Scientist: A methionine on one of the target's helices sits in the middle of this site. The target is a carbonic anhydrase from Actinomycetota, and the binder is a 63-residue minibinder.

Target: MRNRPPKRRFAKVGSPSSPLIAQFPCTTIRHRARSHDTDRSATRRERRVRLGADPRPSRRLAVVTCMDARIDVFAVLGLHLGEAHVIRNAGGRVTDDVLRSLALSSHVLGVDTVVVMQHTKCGLVGVTDAELRDFTGADFGFFPIDDHAAALREDIELLAMKPFLQKLNIIAGFIYDVESGEIDDLVRWERD

Starting binder: NLLRQFMENFRIFLRMMERRLAKAGGMSDEEKRELIREMIREFIEWFREWMRYIAAELRKRQQ

Predicted structure:
Amino acid sequence: MRNRPPKRRFAKVGSPSSPLIAQFPCTTIRHRARSHDTDRSATRRERRVRLGADPRPSRRLAVVTCMDARIDVFAVLGLHLGEAHVIRNAGGRVTDDVLRSLALSSHVLGVDTVVVMQHTKCGLVGVTDAELRDFTGADFGFFPIDDHAAALREDIELLAMKPFLQKLNIIAGFIYDVESGEIDDLVRWERD
Amino acid sequence: NLLRQFMENFRIFLRMMERRLAKAGGMSDEEKRELIREMIREFIEWFREWMRYIAAELRKRQQ
Repeated sequence: MRNRPPKRRFAKVGSPSSPLIAQFPCTTIRHRARSHDTDRSATRRERRVRLGADPRPSRRLAVVTCMDARIDVFAVLGLHLGEAHVIRNAGGRVTDDVLRSLALSSHVLGVDTVVVMQHTKCGLVGVTDAELRDFTGADFGFFPIDDHAAALREDIELLAMKPFLQKLNIIAGFIYDVESGEIDDLVRWERD
Repeated sequence: NLLRQFMENFRIFLRMMERRLAKAGGMSDEEKRELIREMIREFIEWFREWMRYIAAELRKRQQ
């Protein structure tokens, strides 16, 4: 009788123990209309989401993360098309334009949960604004990262305290390990 | 209650400011003064945003 534990097989990068996203309330509002698209090589069976039918993200979720080309946001978080807004910038930081975008996500498009996700081996770690301004010639802030947990906490607290974001109920800070593909929940804030 | 929401969020703002001040130990005197000026600007802007939000919410509740 063979009684050995099965070897854990991690899928490729982007098979995070999706348990982190599943910990958030799933409010499923499914407004899909099917459309017919001819796939040039093969039919992407029932995975297609009709674009334009419902602009509201079905998980009531927005993700703010780094623009790093190695991150496939949907794969990493176990998301499907139409489930979340995705906002990307250098470092995955909560800048003024992120605040503007999230105000619309929450007030117009029903988002009540935000994930801010940073990643290991990020080029903004260990640099200063002064160094980046000198290197680039720009005179605006670059929002460097001194410490991931501290930057995530700062950005999450900023989101929590903005009056035009009071509809947000859950705000979480994740870090994605670009080598292992694992995600850690470093910071969490929930409205009382 | 709008006042309670404001006070809860003000505590968050204060915690964020306290963390920034805790990190100031390695700064020069001029860097500390500039940090304090920036913190005051942020508070004033945050406070104005809250007053605008409260005014808008009070208008909605009277309709």

How do they meet?

Colleague: Every structure and binding outcome here is computed, and none is measured. That methionine, Met161, lies against the binder's Asn9, Ile12, Phe13 and Met16 on helix 1, and Trp46 on helix 2. The target's following loop, including Lys162 and Pro163, meets the binder's Glu49, Trp50 and Tyr53. Each round is compared with the parent, the best design so far.

Scientist: What comes of N9Q/M16N, both on helix 1?

Colleague: A large predicted loss. In the parent both residues touch the target's Met161, and Asn9 hydrogen-bonds to its Gln166. The variant cannot be placed reliably. Putting polar asparagine beside a methionine may be costly, but the two mutations can't be separated.

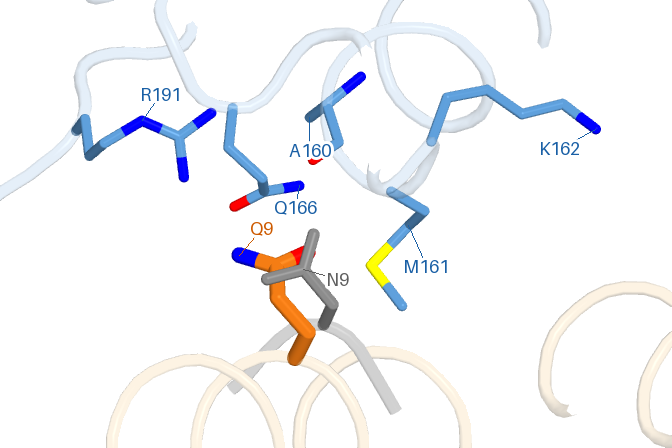
N9Q near target Ala160, Met161, Lys162, Gln166 and Arg191, with the old side chain gray, the new one orange and target residues blue. Throughout, dashed lines are the polar contacts of just the one model drawn; the discussion ignores those that don't recur across predictions.

Scientist: And I12V/E49D, one on each helix?

Colleague: The pair is predicted to weaken binding. Ile12 rests against the target's Glu157, Met161 and Trp189, while Glu49 forms a salt bridge with its Lys162. Each replacement is a carbon shorter and might fall short, though the variant's pose is too uncertain to tell.

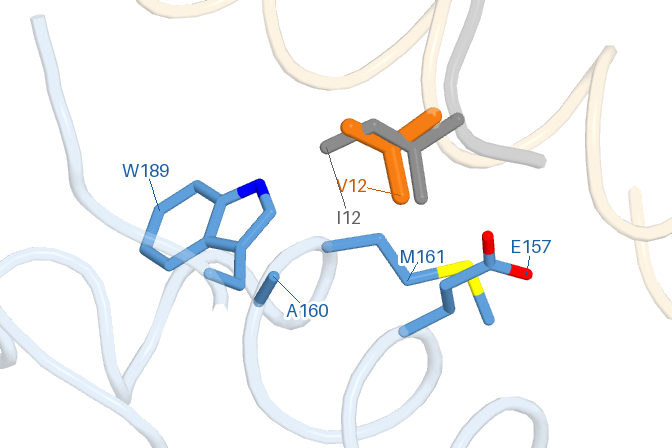
I12V with target Glu157, Ala160, Met161 and Trp189.

Scientist: What about W46F, on helix 2?

Colleague: It is predicted to strengthen binding, and becomes the parent. Phenylalanine gives up tryptophan's hydrogen bond to the target's Met161 backbone but still touches that residue. The binder's Gln5 gains a hydrogen bond to target Gln166 and its Met16 reaches target Leu158, while Phe13 leaves Met161. Perhaps the smaller ring lets the helices settle better.

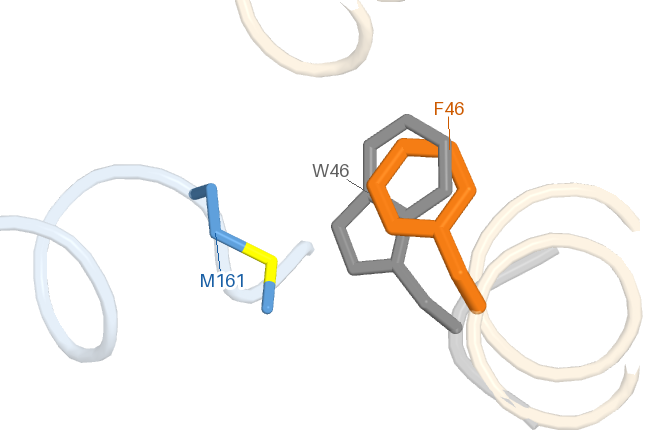
W46F beside target Met161.

Scientist: How does R19M/E45V fare?

Colleague: Binding is predicted to weaken. Arg19 pairs with the target's Glu157, despite lying against its like-charged Arg153. Met19 holds no lasting contact, and the binder's Ile12 loses target Trp189. Position 45 only grazes target Lys162 either way, so the missing salt bridge is the likelier cause.

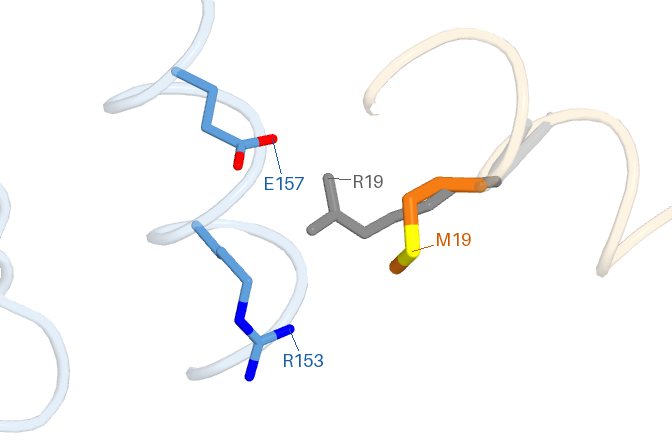
R19M with target Arg153 and Glu157.

Scientist: Take E18A/E42L, one per helix.

Colleague: That is a predicted gain, and both mutations are carried forward. Neither position engages the target before or after, so the contacts don't explain it. Alanine and leucine both suit helices, which might help the binder hold its shape.

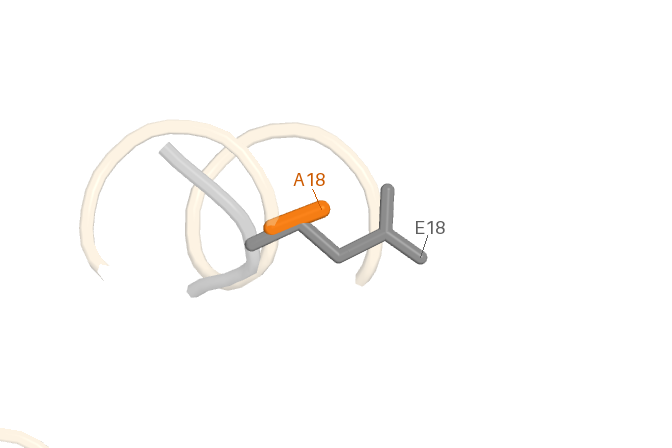
E18A, with no target residue near enough to draw.

Scientist: What does M39I do on helix 2?

Colleague: Predicted binding is about the same, so the parent stays. Neither hydrophobic side chain makes a consistent contact with the target.

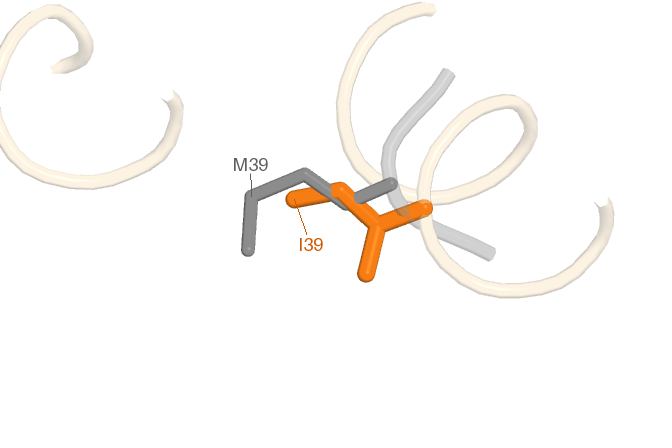
M39I, with no target residue in drawing range.

Scientist: Suppose both helices get a tyrosine, N9Y/W50Y?

Colleague: Predicted binding weakens sharply. Tyr9 touches the target's Met161 and Pro163 but lacks asparagine's hydrogen bond to Gln166. Trp50 bonds to the Met161 backbone and covers Pro163 and Gln166, whereas Tyr50 merely brushes Pro163. New contacts, including a salt bridge from binder Glu8 to target Arg191, apparently don't compensate. Either tyrosine could be responsible.

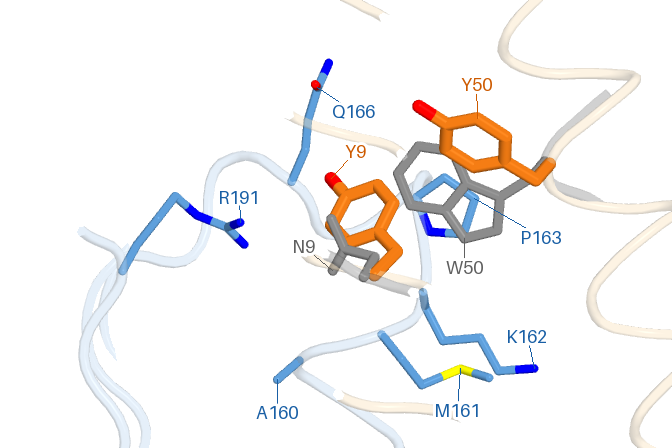
N9Y/W50Y with target Ala160, Met161, Lys162, Pro163, Gln166 and Arg191.

Scientist: And reversing a charge with E49R?

Colleague: The predicted loss is large. Glu49 pairs with the target's Lys162 and leans on Pro163. Arginine reaches target Phe164 instead and brings a positive charge close to the lysine, which also loses a salt bridge from the binder's Glu45. Repulsion probably adds to the cost of the lost pairings.

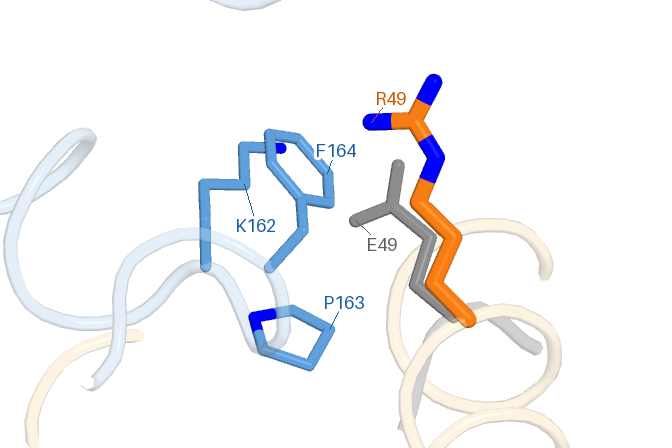
E49R with target Lys162, Pro163 and Phe164.

Scientist: What happens with A56V, late in helix 2?

Colleague: There is no real change in predicted binding, and it isn't kept. Both residues stay clear of the target, so the added bulk has nothing there to grip.

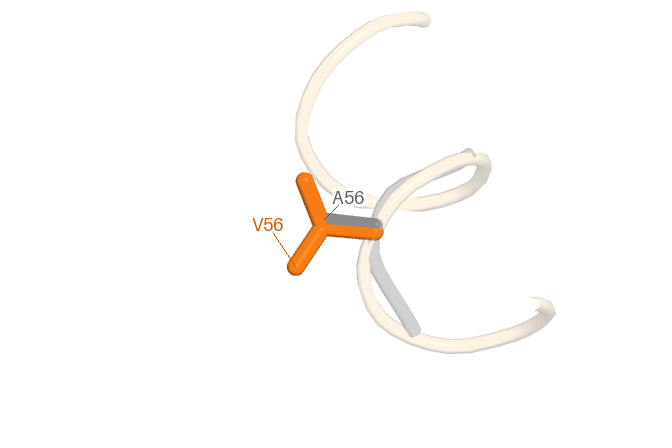
A56V, with no target residue close enough to show.

Scientist: How about E49V?

Colleague: It is predicted to weaken binding greatly. Valine keeps contact with the target's Pro163 and adds Phe164, but cannot pair with Lys162. Since this residue is neutral, losing the acid seems costly even without repulsion.

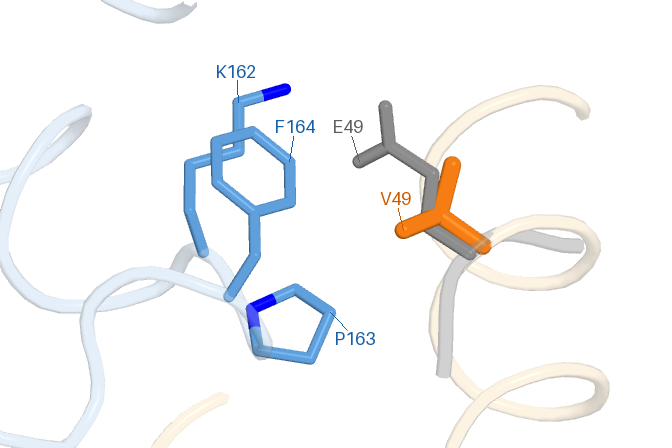
E49V with target Lys162, Pro163 and Phe164.

Scientist: Where does E45I/Y53E, both on helix 2, lead?

Colleague: To a large predicted loss. In the parent, Glu45 pairs with the target's Lys162 and Tyr53 lies against its Pro163, as aromatic rings often do with proline. The mutations remove both the acid and the ring. No dependable pose emerges, and either could matter.

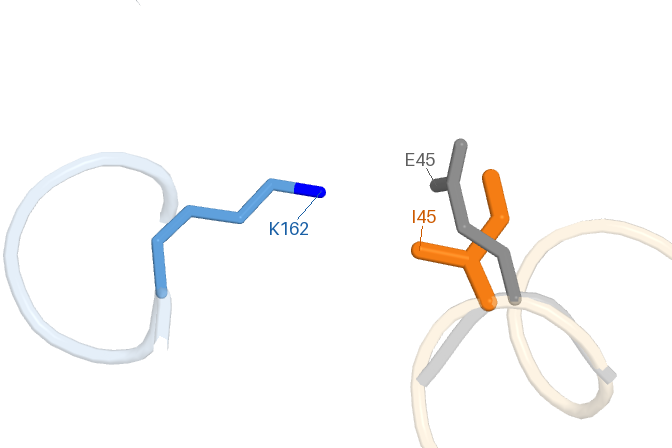
E45I near target Lys162, with the variant laid onto the parent's pose.

Scientist: And an aromatic residue, E49Y?

Colleague: Binding is predicted to be much weaker. The modelled arrangement is too doubtful to read contacts from, but tyrosine, like arginine and valine, offers the target's Lys162 no negative charge. That may be their shared problem.

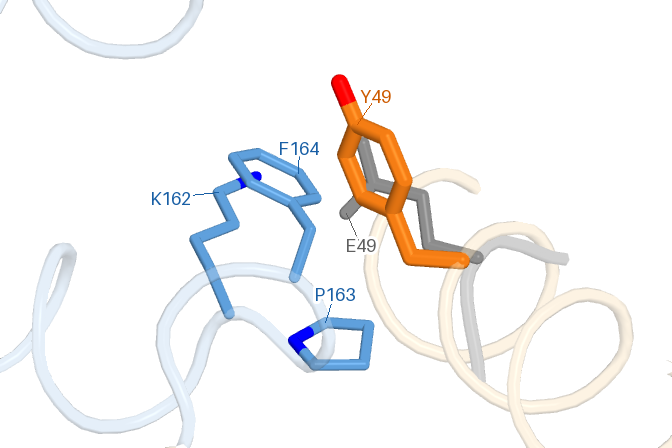
E49Y with target Lys162, Pro163 and Phe164.

Scientist: What does the round with N9A/I44R give?

Colleague: A predicted gain, making this the parent. Ala9 still touches the target's Met161, and the binder's Ile12 now reaches target Ala160. Yet the hydrogen bonds from binder positions 5 and 9 to Gln166 disappear, as does Glu45's salt bridge. Position 44, on helix 2, stays off the target. A small residue at 9 may allow a closer fit, though Arg44 could contribute indirectly.

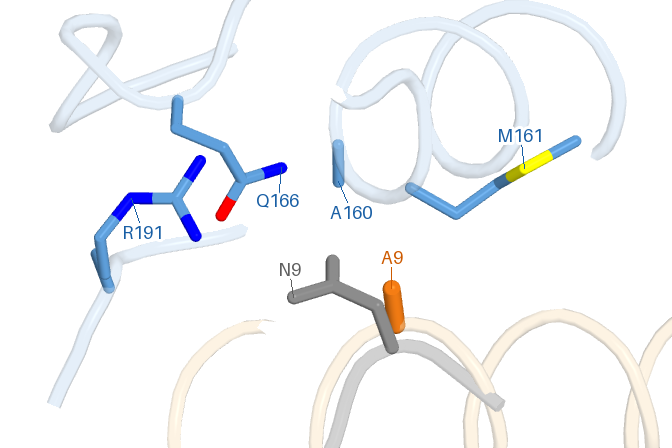
N9A with target Ala160, Met161, Gln166 and Arg191.

Scientist: What about R19Y, on helix 1?

Colleague: It is predicted to weaken binding. In this parent Arg19 bridges to the target's Glu154 and Glu157, while tyrosine only skims its Ala150. The binder's Arg20 also loses its pairing with Glu154. Together with the methionine variant, this suggests the acidic patch favors a positive partner.

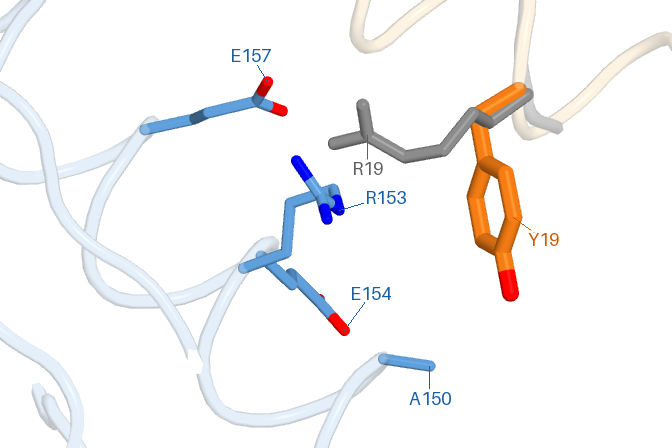
R19Y with target Ala150, Arg153, Glu154 and Glu157.

Scientist: And E8D/F10L, on the same helix?

Colleague: Predicted binding holds roughly level, and the parent is retained. Glu8 sits near the target's like-charged Asp192, whereas Asp8 is out of contact, and position 10 engages the target in neither form. The binder's Arg19 also stops touching target Arg153. Any relief from repulsion brings no evident net benefit.

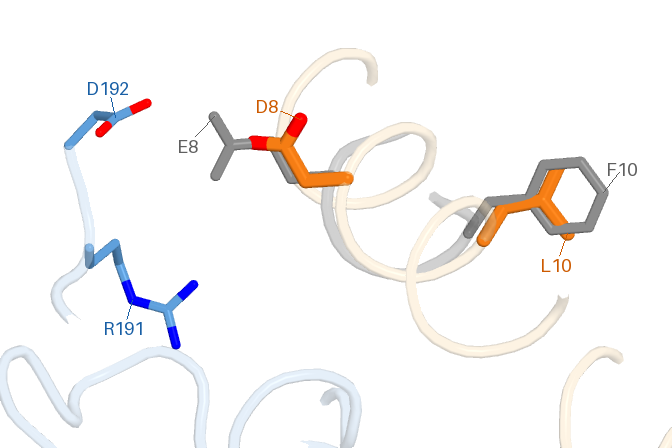
E8D/F10L with target Arg191 and Asp192.

Scientist: How does R20T/F46Y compare?

Colleague: It comes out as a predicted loss. Threonine drops Arg20's salt bridge to the target's Glu154, and the binder's Arg19 loses that partner too. Tyr46 touches target Met161 as phenylalanine does. The lost charge pairs are a plausible cause, but the added hydroxyl can't be excluded.

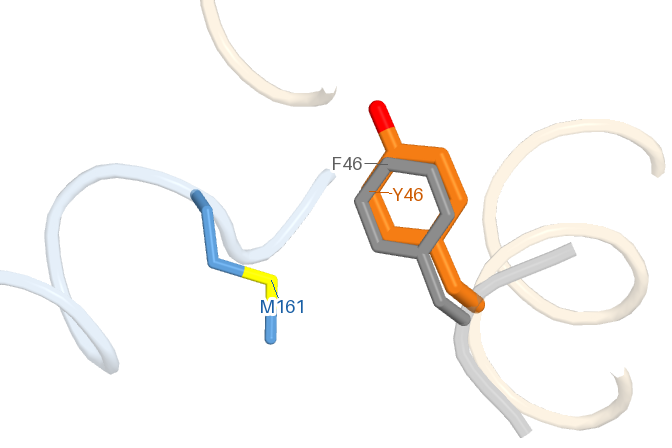
F46Y beside target Met161.

Scientist: What of D29G, near the start of helix 2?

Colleague: It leaves predicted binding essentially unchanged and isn't adopted. Neither residue contacts the target, and glycine's flexibility seems tolerated here.

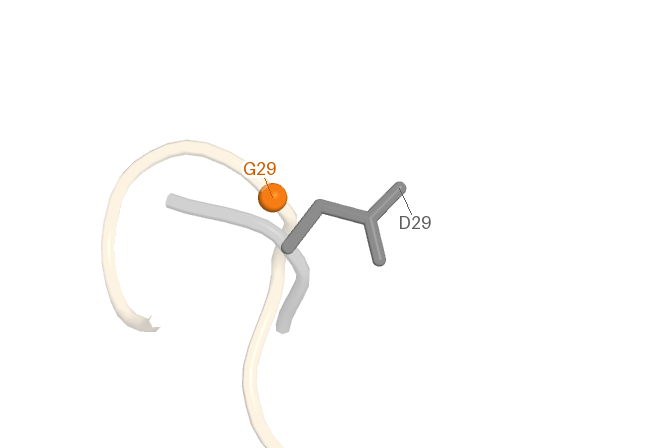
D29G, with no target residue nearby to draw.

Scientist: And A9F, on helix 1?

Colleague: A large loss is predicted. Where alanine touches only the target's Met161, phenylalanine spreads across Ala160 to Pro163, plus Gln166 and Arg191. The binder's Phe13 regains Met161, but its Arg15 loses a salt bridge to target Glu157, and Met16 leaves Glu157 and Leu158. The ring may lever helix 1 out of position, so extra contacts need not mean a better fit.

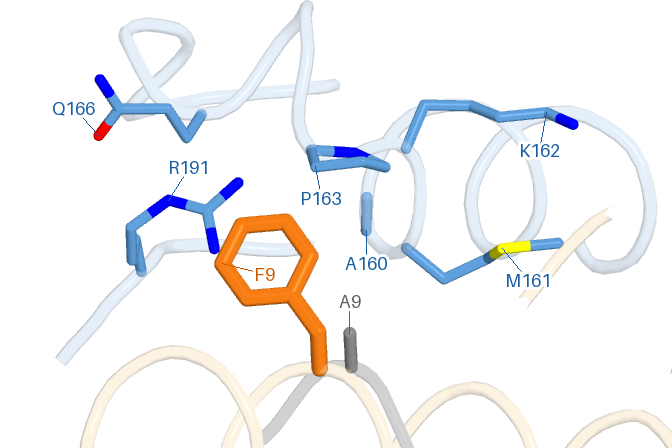
A9F with target Ala160, Met161, Lys162, Pro163, Gln166 and Arg191.

Scientist: Which design is best overall?

Colleague: The one carrying N9A/E18A/E42L/I44R/W46F. It is predicted to bind far better than the start, with a confidently modelled interface.

Its sequence is: NLLRQFMEAFRIFLRMMARRLAKAGGMSDEEKRELIREMIRLFREFFREWMRYIAAELRKRQQ

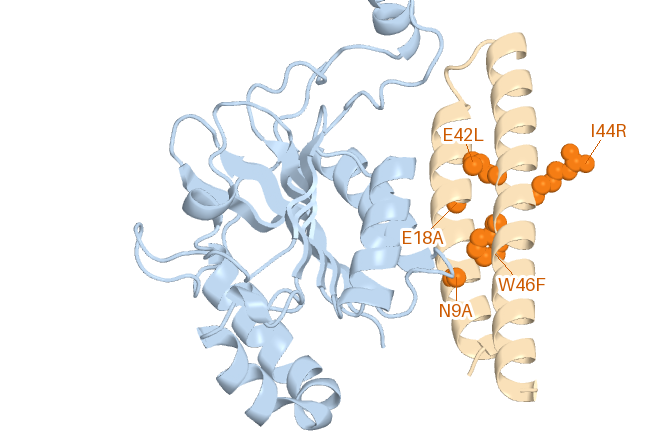
The final complex, with the target pale blue, the binder pale orange and side chains that differ from the start as orange spheres.

Scientist: So what does this target want from a binder?

Colleague: The predictions favor a snug nonpolar surround for the target's Met161, supplied by the binder's Ala9, Ile12 and Phe46, with Met16 alongside at target Leu158. Position 9 does best small, and 46 prefers phenylalanine to tryptophan. The binder's Trp50 and Tyr53 cover target Pro163, and Trp50 bonds to the Met161 backbone. The case for keeping Ile12, Met16, Trp50 and Tyr53 is less firm, since each changes only alongside another mutation.

On either side, the predictions favor complementary charges: the binder's Glu49 for the target's Lys162, and arginines at 15, 19 and 20 for its Glu154 and Glu157. They count against bulky rings at 9, against giving up Arg19, and especially against neutral or positive residues at 49.